Side-chain substitutions in a nanobody designed against a cyclophilin-like protein

The target was a cyclophilin TM1367-like domain-containing protein from Nitrososphaerota.

Target sequence: MAGFPCTASESAMSAPVRLPVKVWVEGVGDYEAELIKFFAPATVTELARLLPIEGMAGLWDYAVYVETRVARGAEKPTDNVEPGDIVFWPPAGAIGFVFKKAKPYAQTVKVGRLYGDPAALAKTRAGARVRILKR

Starting nanobody, numbered sequentially rather than by an antibody scheme: QVQLQESGGGSVQAGGSLRLSCVASGSTSSILSMDWYRQAPGKQRELVAGIRSSGITNYGDFVKGRFTISRDNAKNTVYLQMDSLKPEDTAVYYCAAVYWTSSGRLKPYWGHGTQVTVSS

A model of the two together, with the target as the first chain:
């Protein structure tokens, strides 16, 4: 007798358009944030499926990022980022937290927003722990 | 630190195939990913395909199964097999390597690019 499994379609319909998350960065603090499905539906859905995401900070001159195993290319890419953007960067499969306005050297994917004072992320040390948790 | 050399570009008719190669030399042990980008005049470089050191691959949506990235670790070479080529695939194709510096910072390196021209 076949059961009643949750389908990929049903999972997508049950996922919120804006998913509240908490971002903690060692040595910096906590941030309220959201993953925003409309920015990049498939990319955000895959990132949300991996929560909680934990890892070590990699540094860019405008962002702090954490590698993930998400294997997506550049869905709805942008050529500009601003403080408070949460982005996905395909070469590393990385989720990034932008603290400085920049034009990334290659296409980047907006996936959410970080609230509060993103400028404080500039003091993040390479290898600092980062956690991204569903609220 | 890392040097990249592309080859395999050229001119083909629509529907044809090309195989691009990118050979990495130098300090390759810290490479996080090797990627193919392309750039048409007046446009930002766009990701075509990437392969991570883990073996995970990714593709730009426009590829739609027409291109395949692969790696030969023994030769430090990454390949892009491009099939079913269209005139809109005309661009300069760049190999890129992204790696960790000794100070823990991410650093991208770019090849010189190879021209691909697809005529209708």
């Amino acid at each position: 007798m076949a059961g009643f499994p949750c389908t990929a379609s049903e999972s997508a319909m049950s996922a919120p358009v804006r998913l509240p998350v908490k971002v903690w960065v060692e040595g910096v603090g906590d941030y309220e944030a959201e993953l925003i499905k409309f920015f990049a539906p498939a990319t955000v859905t895959e990132l949300a499926r991996l929560l909680p995401i934990e890892g070590m900070a990699g540094l860019w001159d405008y962002a702090v990022y954490v590698e993930t195993r998400v294997a997506r290319g550049a869905e709805k890419p942008t050529d500009n980022v601003e403080p408070g953007d949460i982005v996905f960067w395909p070469p590393a499969g990385a989720i990034g937290f932008v603290f400085k306005k920049a034009k990334p050297y290659a296409q980047t994917v907006k996936v959410g927003r970080l609230y509060g004072d993103p400028a404080a992320l500039a003091k993040t040390r390479a290898g600092a722990r980062v956690r991204i948790l569903k609220r | 630190q890392v040097q990249l050399q592309e080859s395999g570009g050229g001119s083909v008719q629509a529907g044809g195939s090309l195989r691009l190669s990118c050979v990495a030399s130098g300090s390759t042990s810290s490479i996080l990913s090797m990627d193919w980008y392309r750039q048409a005049p007046g446009k930002q470089r766009e990701l075509v395909a990437g392969i991570r050191s883990s073996g995970i691959t990714n593709y730009g949506d426009f590829v739609k199964g027409r291109f395949t990235i692969s790696r030969d670790n023994a030769k430090n070479t990454v390949y892009l097999q491009m099939d079913s080529l269209k005139p809109e695939d005309t661009a300069v194709y760049y190999c890129a390597a992204v790696y960790w510096t000794s100070s823990g910072r991410l650093k991208p390196y770019w090849g010189h690019g190879t021209q691909v021209t697809v005529s209708s």

All structures and changes in binding described here were predicted by computation, and none was observed experimentally.

(1) The first design carried Leu106Phe in CDR3, where the leucine had rested against the target's Trp60, Tyr65 and Trp89. The modelled interaction became stronger, and this design became the reference. Phenylalanine kept the tryptophan contacts but not Tyr65, and the nanobody's Leu32 left the target's Glu67. A broad, flat ring probably suited the tryptophans better than an aliphatic side chain.

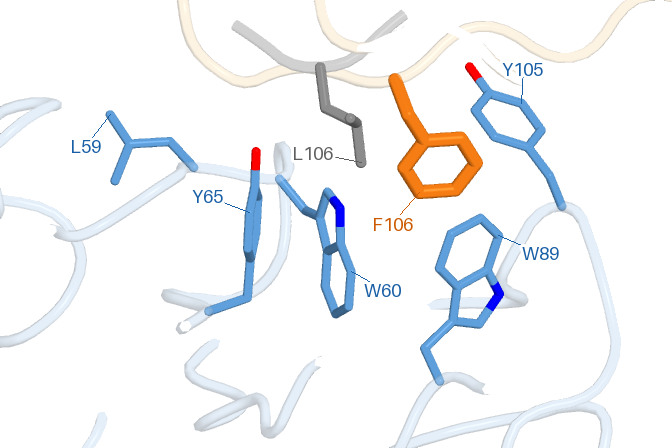
Leu106Phe beside the target's Trp60, Tyr65 and Trp89, with the old side chain in gray, the new one in orange and target residues in blue. Throughout, dashed lines are the polar contacts of just the one model drawn; the text counts only contacts that most of the models share.

(2) Ile56Tyr replaced a CDR2 residue that lay against Arg69 and Ala71 in a target loop. The modelled interaction was much weaker, and the substitution was dropped. No reliable binding arrangement emerged, so crowding of the loop by the larger ring was only a possible explanation.

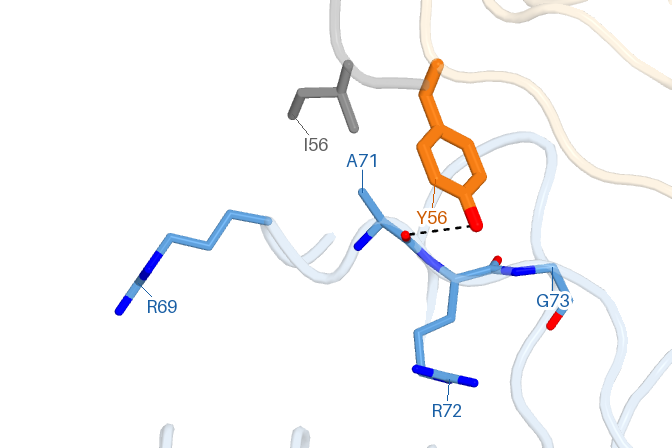
Ile56Tyr with the target's Arg69, Ala71 and Arg72.

(3) This design combined Arg52Met and Ile56Ser in CDR2 with Tyr99Val in CDR3. Arg52 had hydrogen-bonded to the target backbone at Thr68, Val70, Pro90 and Pro91 and touched Ala92. Ile56 had met Arg69 and Ala71, while Tyr99 had no consistent partner. Together the substitutions greatly weakened the modelled interaction and were discarded. The complex could not be predicted with confidence, and this design alone could not apportion the loss.

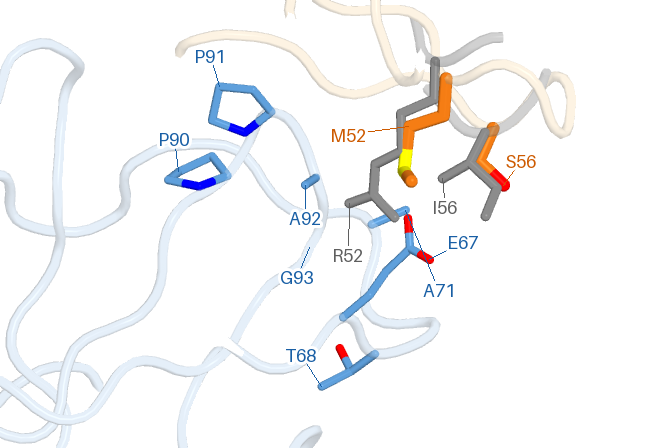
Arg52Met and Ile56Ser with the target's Thr68, Ala71, Pro90 and Pro91.

(4) Arg52Met was next made alone, at the residue that bonded to the target backbone around Thr68 and Pro90. Again the modelled interaction was far weaker, with no dependable placement of the nanobody, and the reference stood. Methionine is long and flexible but cannot donate hydrogen bonds to backbone carbonyls as a guanidinium group does. This substitution could by itself have accounted for design 3.

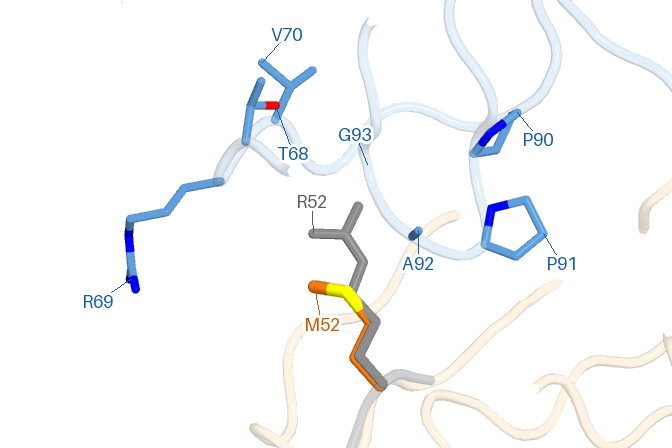
Arg52Met laid onto the earlier design's pose, with the target's Thr68, Val70, Pro90 and Pro91.

(5) Val98Pro altered a CDR3 residue in contact with the target's Trp89. The modelled interaction was essentially unchanged, so valine was retained. Proline also lay against Trp89, suggesting that another compact, nonpolar residue could do the same job.

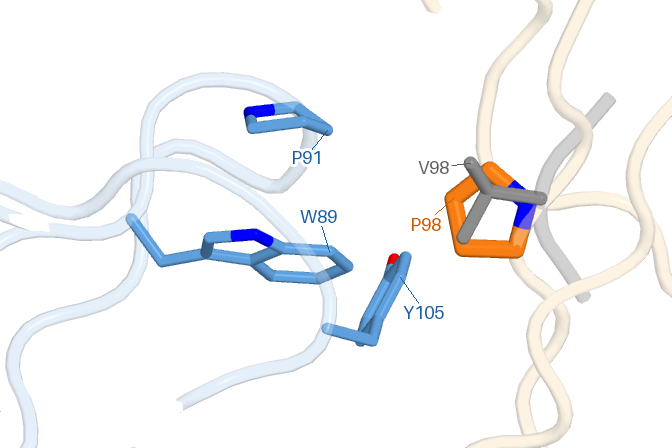
Val98Pro with the target's Trp89, Pro91 and Tyr105.

(6) Arg52Gln put a neutral amide in place of the group bonded to the target backbone at Thr68, Val70, Pro90 and Pro91. A large weakening of the modelled interaction followed, and arginine stayed. No trustworthy pose was obtained. Glutamine can donate hydrogen bonds, but it presumably lacked the reach and charge to hold these separate stretches of backbone.

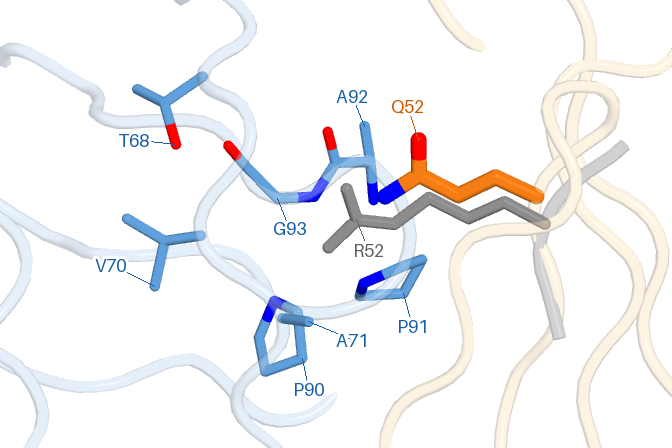
Arg52Gln with the target's Thr68, Val70, Pro90 and Pro91.

(7) In CDR1, Ser33Leu enlarged a residue that had only grazed the target's Pro91. The modelled interaction grew much stronger, making this the new reference. Leucine packed against Trp89, Pro91 and Ala92, probably covering nonpolar surface that serine had left unused. Elsewhere, the nanobody's Leu32 reached Trp89, Leu47 reached Pro91, and Asp35 gained a hydrogen bond to the target's Tyr105. In exchange, Ile56 loosened from Ala71, Asn58 left Gly73, and the nanobody's Asp61 lost its salt bridge to Arg72.

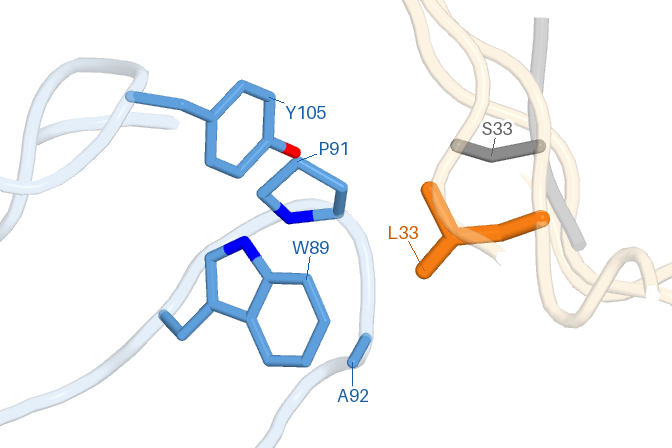
Ser33Leu with the target's Trp89, Pro91 and Ala92.

(8) Pro108Ala changed a CDR3 residue lying against the target's Trp60 and Tyr105. It made no appreciable difference to the modelled interaction and was not adopted at this stage. Alanine touched only Tyr105, and the nanobody's Leu47 lost the target's Pro90. Neither lost contact appeared to matter much.

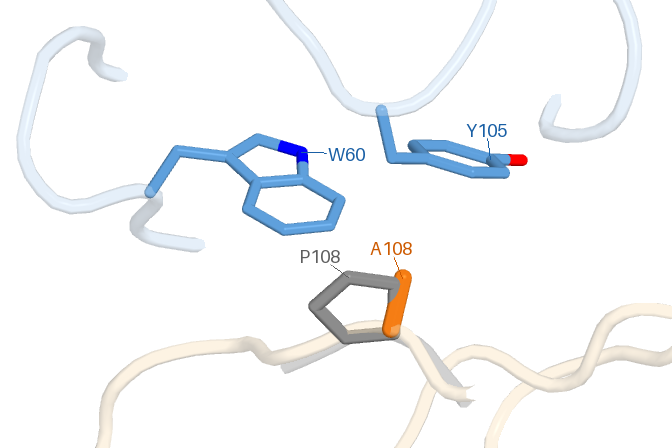
Pro108Ala with the target's Trp60 and Tyr105.

(9) Asn58Ser in CDR2 was combined with Val98Asn and Phe106Ser in CDR3. Asn58 had touched the target's Ala71 and bonded to the Pro90 backbone, and Val98 had met Trp60, Trp89 and Tyr105. Phe106 had covered Gly58, Leu59, Trp60 and Trp89, with a backbone hydrogen bond to Leu59. The modelled interaction weakened sharply, and the set was rejected. No confident complex formed. Placing polar groups against the tryptophans was a plausible cause, although no substitution was isolated.

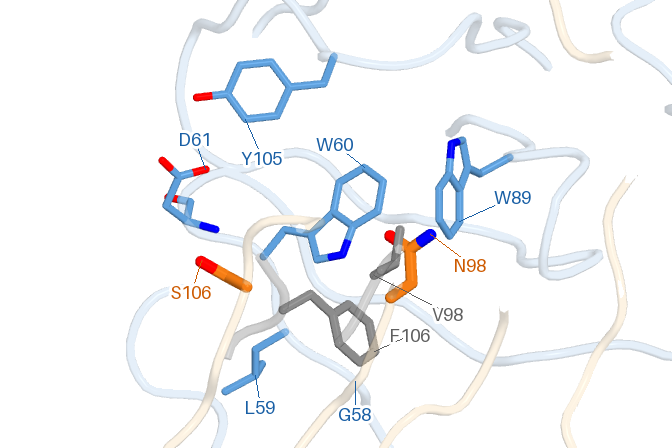
Phe106Ser and Val98Asn with the target's Leu59, Trp60, Trp89 and Tyr105.

(10) Leu33Ala, Arg52Met and Pro108Ile were introduced together. Leu33 had packed on the target's Trp89, Pro91 and Ala92, and Pro108 on Trp60 and Tyr105. In this reference, Arg52 formed a salt bridge with Glu67 and bonded to the backbone of Thr68, Val70 and Ala92. The result was a far weaker modelled interaction with no credible pose, and none was kept. Arg52Met had been enough for such a loss in design 4, so little could be inferred about the others.

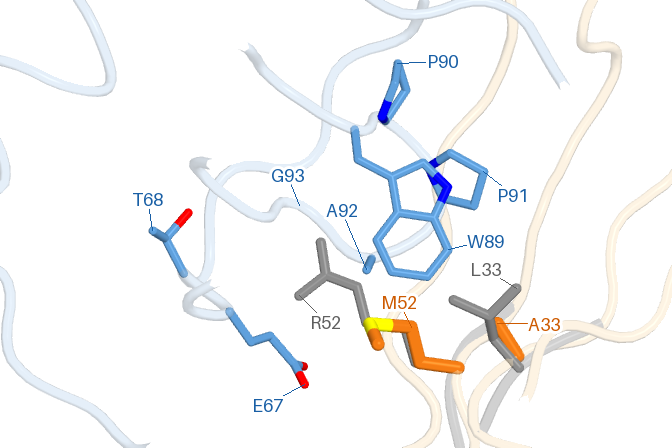
Arg52Met and Leu33Ala laid onto the earlier design's pose, with the target's Glu67, Trp89, Pro91 and Ala92.

(11) Leu33Tyr placed an aromatic residue where leucine met the target's Trp89, Pro91 and Ala92. The modelled interaction became much weaker, and leucine remained. Tyrosine preserved those contacts and even added a hydrogen bond to Glu67, but the nanobody's Leu32, Leu47 and Phe106 lost Trp89, Pro91 and Leu59, respectively. The ring may have been too bulky to let the surrounding interface close.

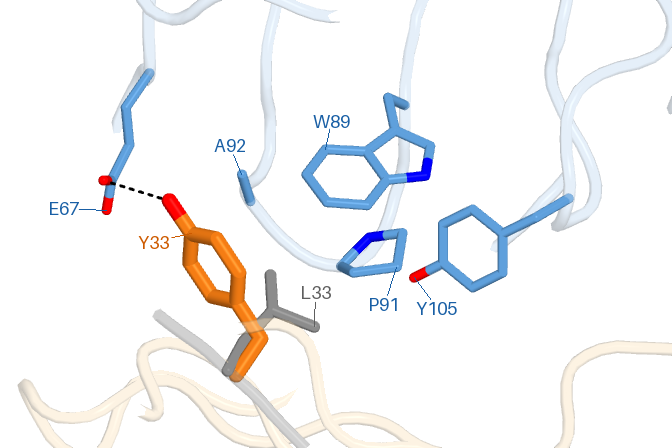
Leu33Tyr with the target's Glu67, Trp89, Pro91 and Ala92.

(12) This design joined Leu32Phe in CDR1 with Ile56Val and Phe106Ile. Leu32 had touched the target's Trp89, Ile56 had only brushed Ala71, and Phe106 had spanned Gly58, Leu59, Trp60 and Trp89. The combination left the modelled interaction far weaker and was set aside. Its binding geometry was uncertain. Given design 1, removal of the ring at position 106 was a reasonable suspect, though unproven.

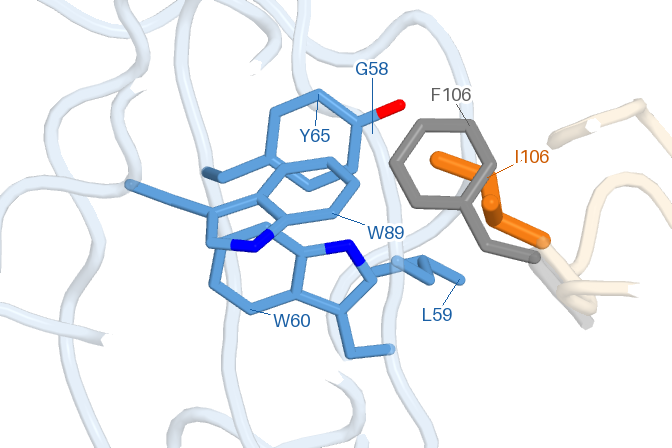
Phe106Ile with the target's Gly58, Leu59, Trp60 and Trp89.

(13) Leu32Phe was then combined with Leu33Thr and Pro108Ala. Leu32 had contacted the target's Trp89, Leu33 had contacted Trp89, Pro91 and Ala92, and Pro108 had contacted Trp60 and Tyr105. The modelled interaction strengthened, and all three passed into the new reference. Phe32 spread across Glu67, Trp89 and Ala92, Thr33 kept Pro91 and Ala92, and Ala108 kept Tyr105. Since Pro108Ala alone had been neutral, the gain probably arose in CDR1, where a larger residue and a smaller neighbour may have shared the surface better. Their individual contributions were not separated.

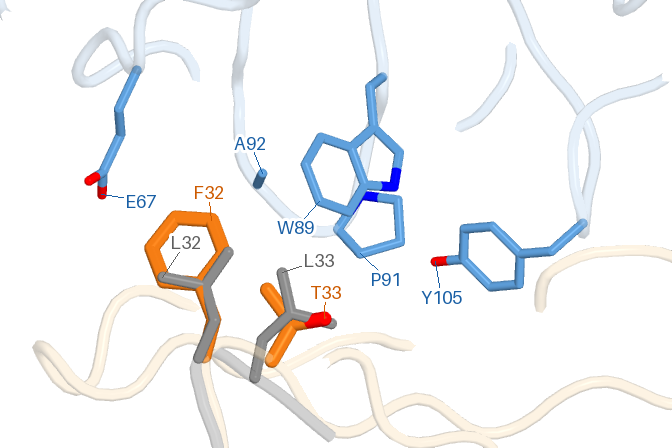
Leu33Thr and Leu32Phe with the target's Glu67, Trp89, Pro91 and Ala92.

(14) Arg52Tyr replaced the residue that paired with the target's Glu67 and bonded to the backbone of Thr68, Val70 and Ala92. The modelled interaction was greatly weakened, and the reference was unchanged. The nanobody could not be placed reliably. A rigid, uncharged ring with a lone hydroxyl presumably could not reproduce the arginine's polar network.

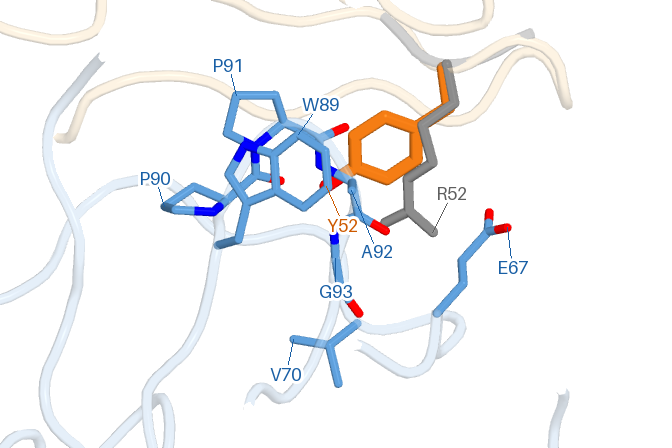
Arg52Tyr laid onto the earlier design's pose, with the target's Glu67, Val70 and Ala92.

(15) Arg52Ser put a short hydroxyl side chain at the same site, between the target's Glu67, Thr68, Val70 and Ala92. This too gave a much weaker modelled interaction and was dropped. Serine only skimmed Glu67, Pro91 and Ala92, and the nanobody's framework Gln44 lost its hydrogen bond to the target's Asp79. Like the other replacements, it apparently lacked arginine's combination of length, charge and hydrogen-bond donors.

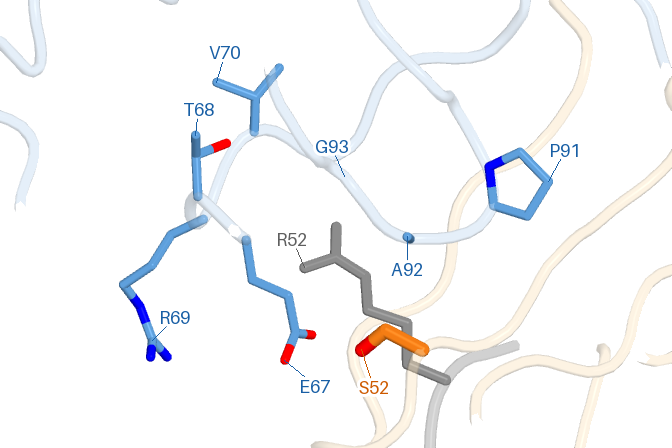
Arg52Ser with the target's Glu67, Thr68, Val70 and Ala92.

(16) Arg105Tyr changed a CDR3 residue that touched the target's Leu59 and hydrogen-bonded to the Trp60 backbone. The modelled interaction stayed about the same, and arginine was kept. The new tyrosine lay along the target's Leu59, Trp60 and Asp61, so added packing may have offset the lost hydrogen bond.

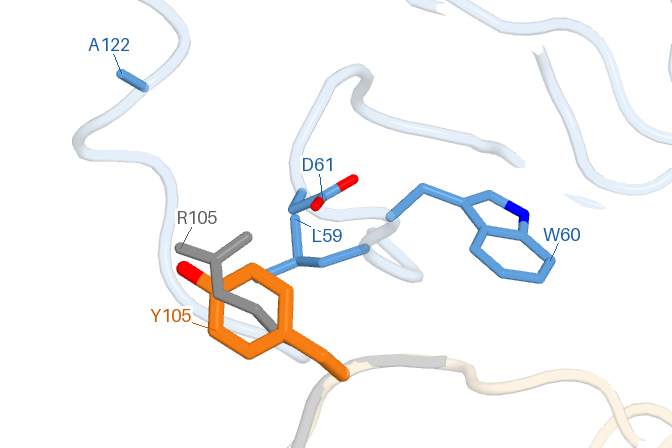
Arg105Tyr with the target's Leu59, Trp60 and Asp61.

(17) Thr33Ala trimmed the CDR1 residue resting on the target's Pro91 and Ala92. The modelled interaction weakened markedly, so threonine stayed. Alanine scarcely reached Pro91, much like the original serine. Taken with the leucine and tyrosine designs, this suggested that the site needed a side chain of intermediate size.

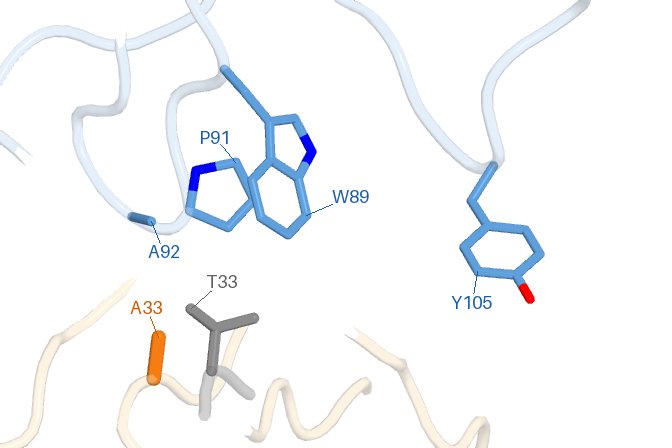
Thr33Ala with the target's Trp89, Pro91 and Ala92.

(18) Val98Ile added a methylene group to the residue seated among the target's Trp60, Trp89 and Tyr105. The modelled interaction became far weaker, and valine was retained. Isoleucine had the same partners, while the nanobody's Arg105 lost the target's Leu59. Crowding would be consistent with the earlier tolerance of compact proline, but the contacts did not explain so large a loss.

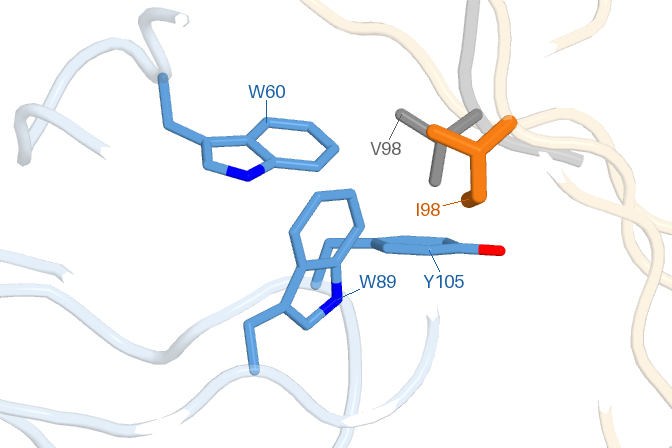
Val98Ile with the target's Trp60, Trp89 and Tyr105.

Design 13 was the best overall, with a confidently predicted interface and a modelled interaction far stronger than that of the starting nanobody. It carried Leu32Phe, Ser33Thr, Leu106Phe and Pro108Ala.

Final sequence: QVQLQESGGGSVQAGGSLRLSCVASGSTSSIFTMDWYRQAPGKQRELVAGIRSSGITNYGDFVKGRFTISRDNAKNTVYLQMDSLKPEDTAVYYCAAVYWTSSGRFKAYWGHGTQVTVSS

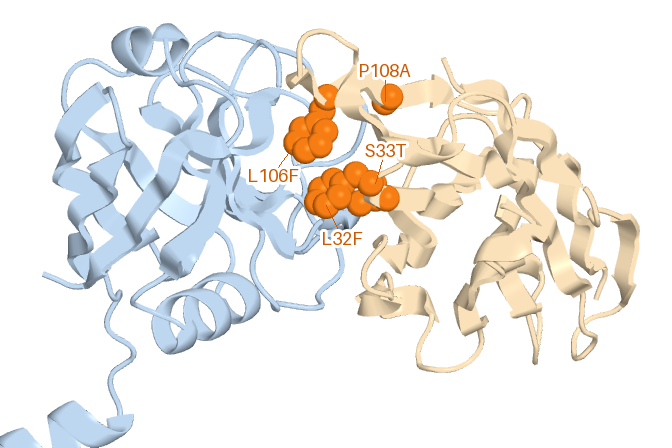
The whole final complex, with the target in pale blue, the nanobody in pale orange and the side chains that differ from the start as orange spheres.

Against this target, the predictions favored a polar anchor beside closely fitted nonpolar packing. The anchor was the nanobody's Arg52, which engaged the target's Glu67 and nearby backbone and for which methionine, glutamine, tyrosine and serine were all poor replacements. The target's Trp60 and Trp89 were best served by phenylalanine at nanobody position 106 and a compact residue, valine or proline, at 98. Its Pro91 and Ala92 called for a medium-sized side chain at 33, either leucine or, preferably, threonine accompanied by Phe32. Nanobody positions 105 and 108 were more permissive, accepting tyrosine and alanine, respectively. The predictions argued against giving up Arg52, against leaving position 33 as small as alanine or serine, and against the added bulk of tyrosine at 33 or 56 or isoleucine at 98.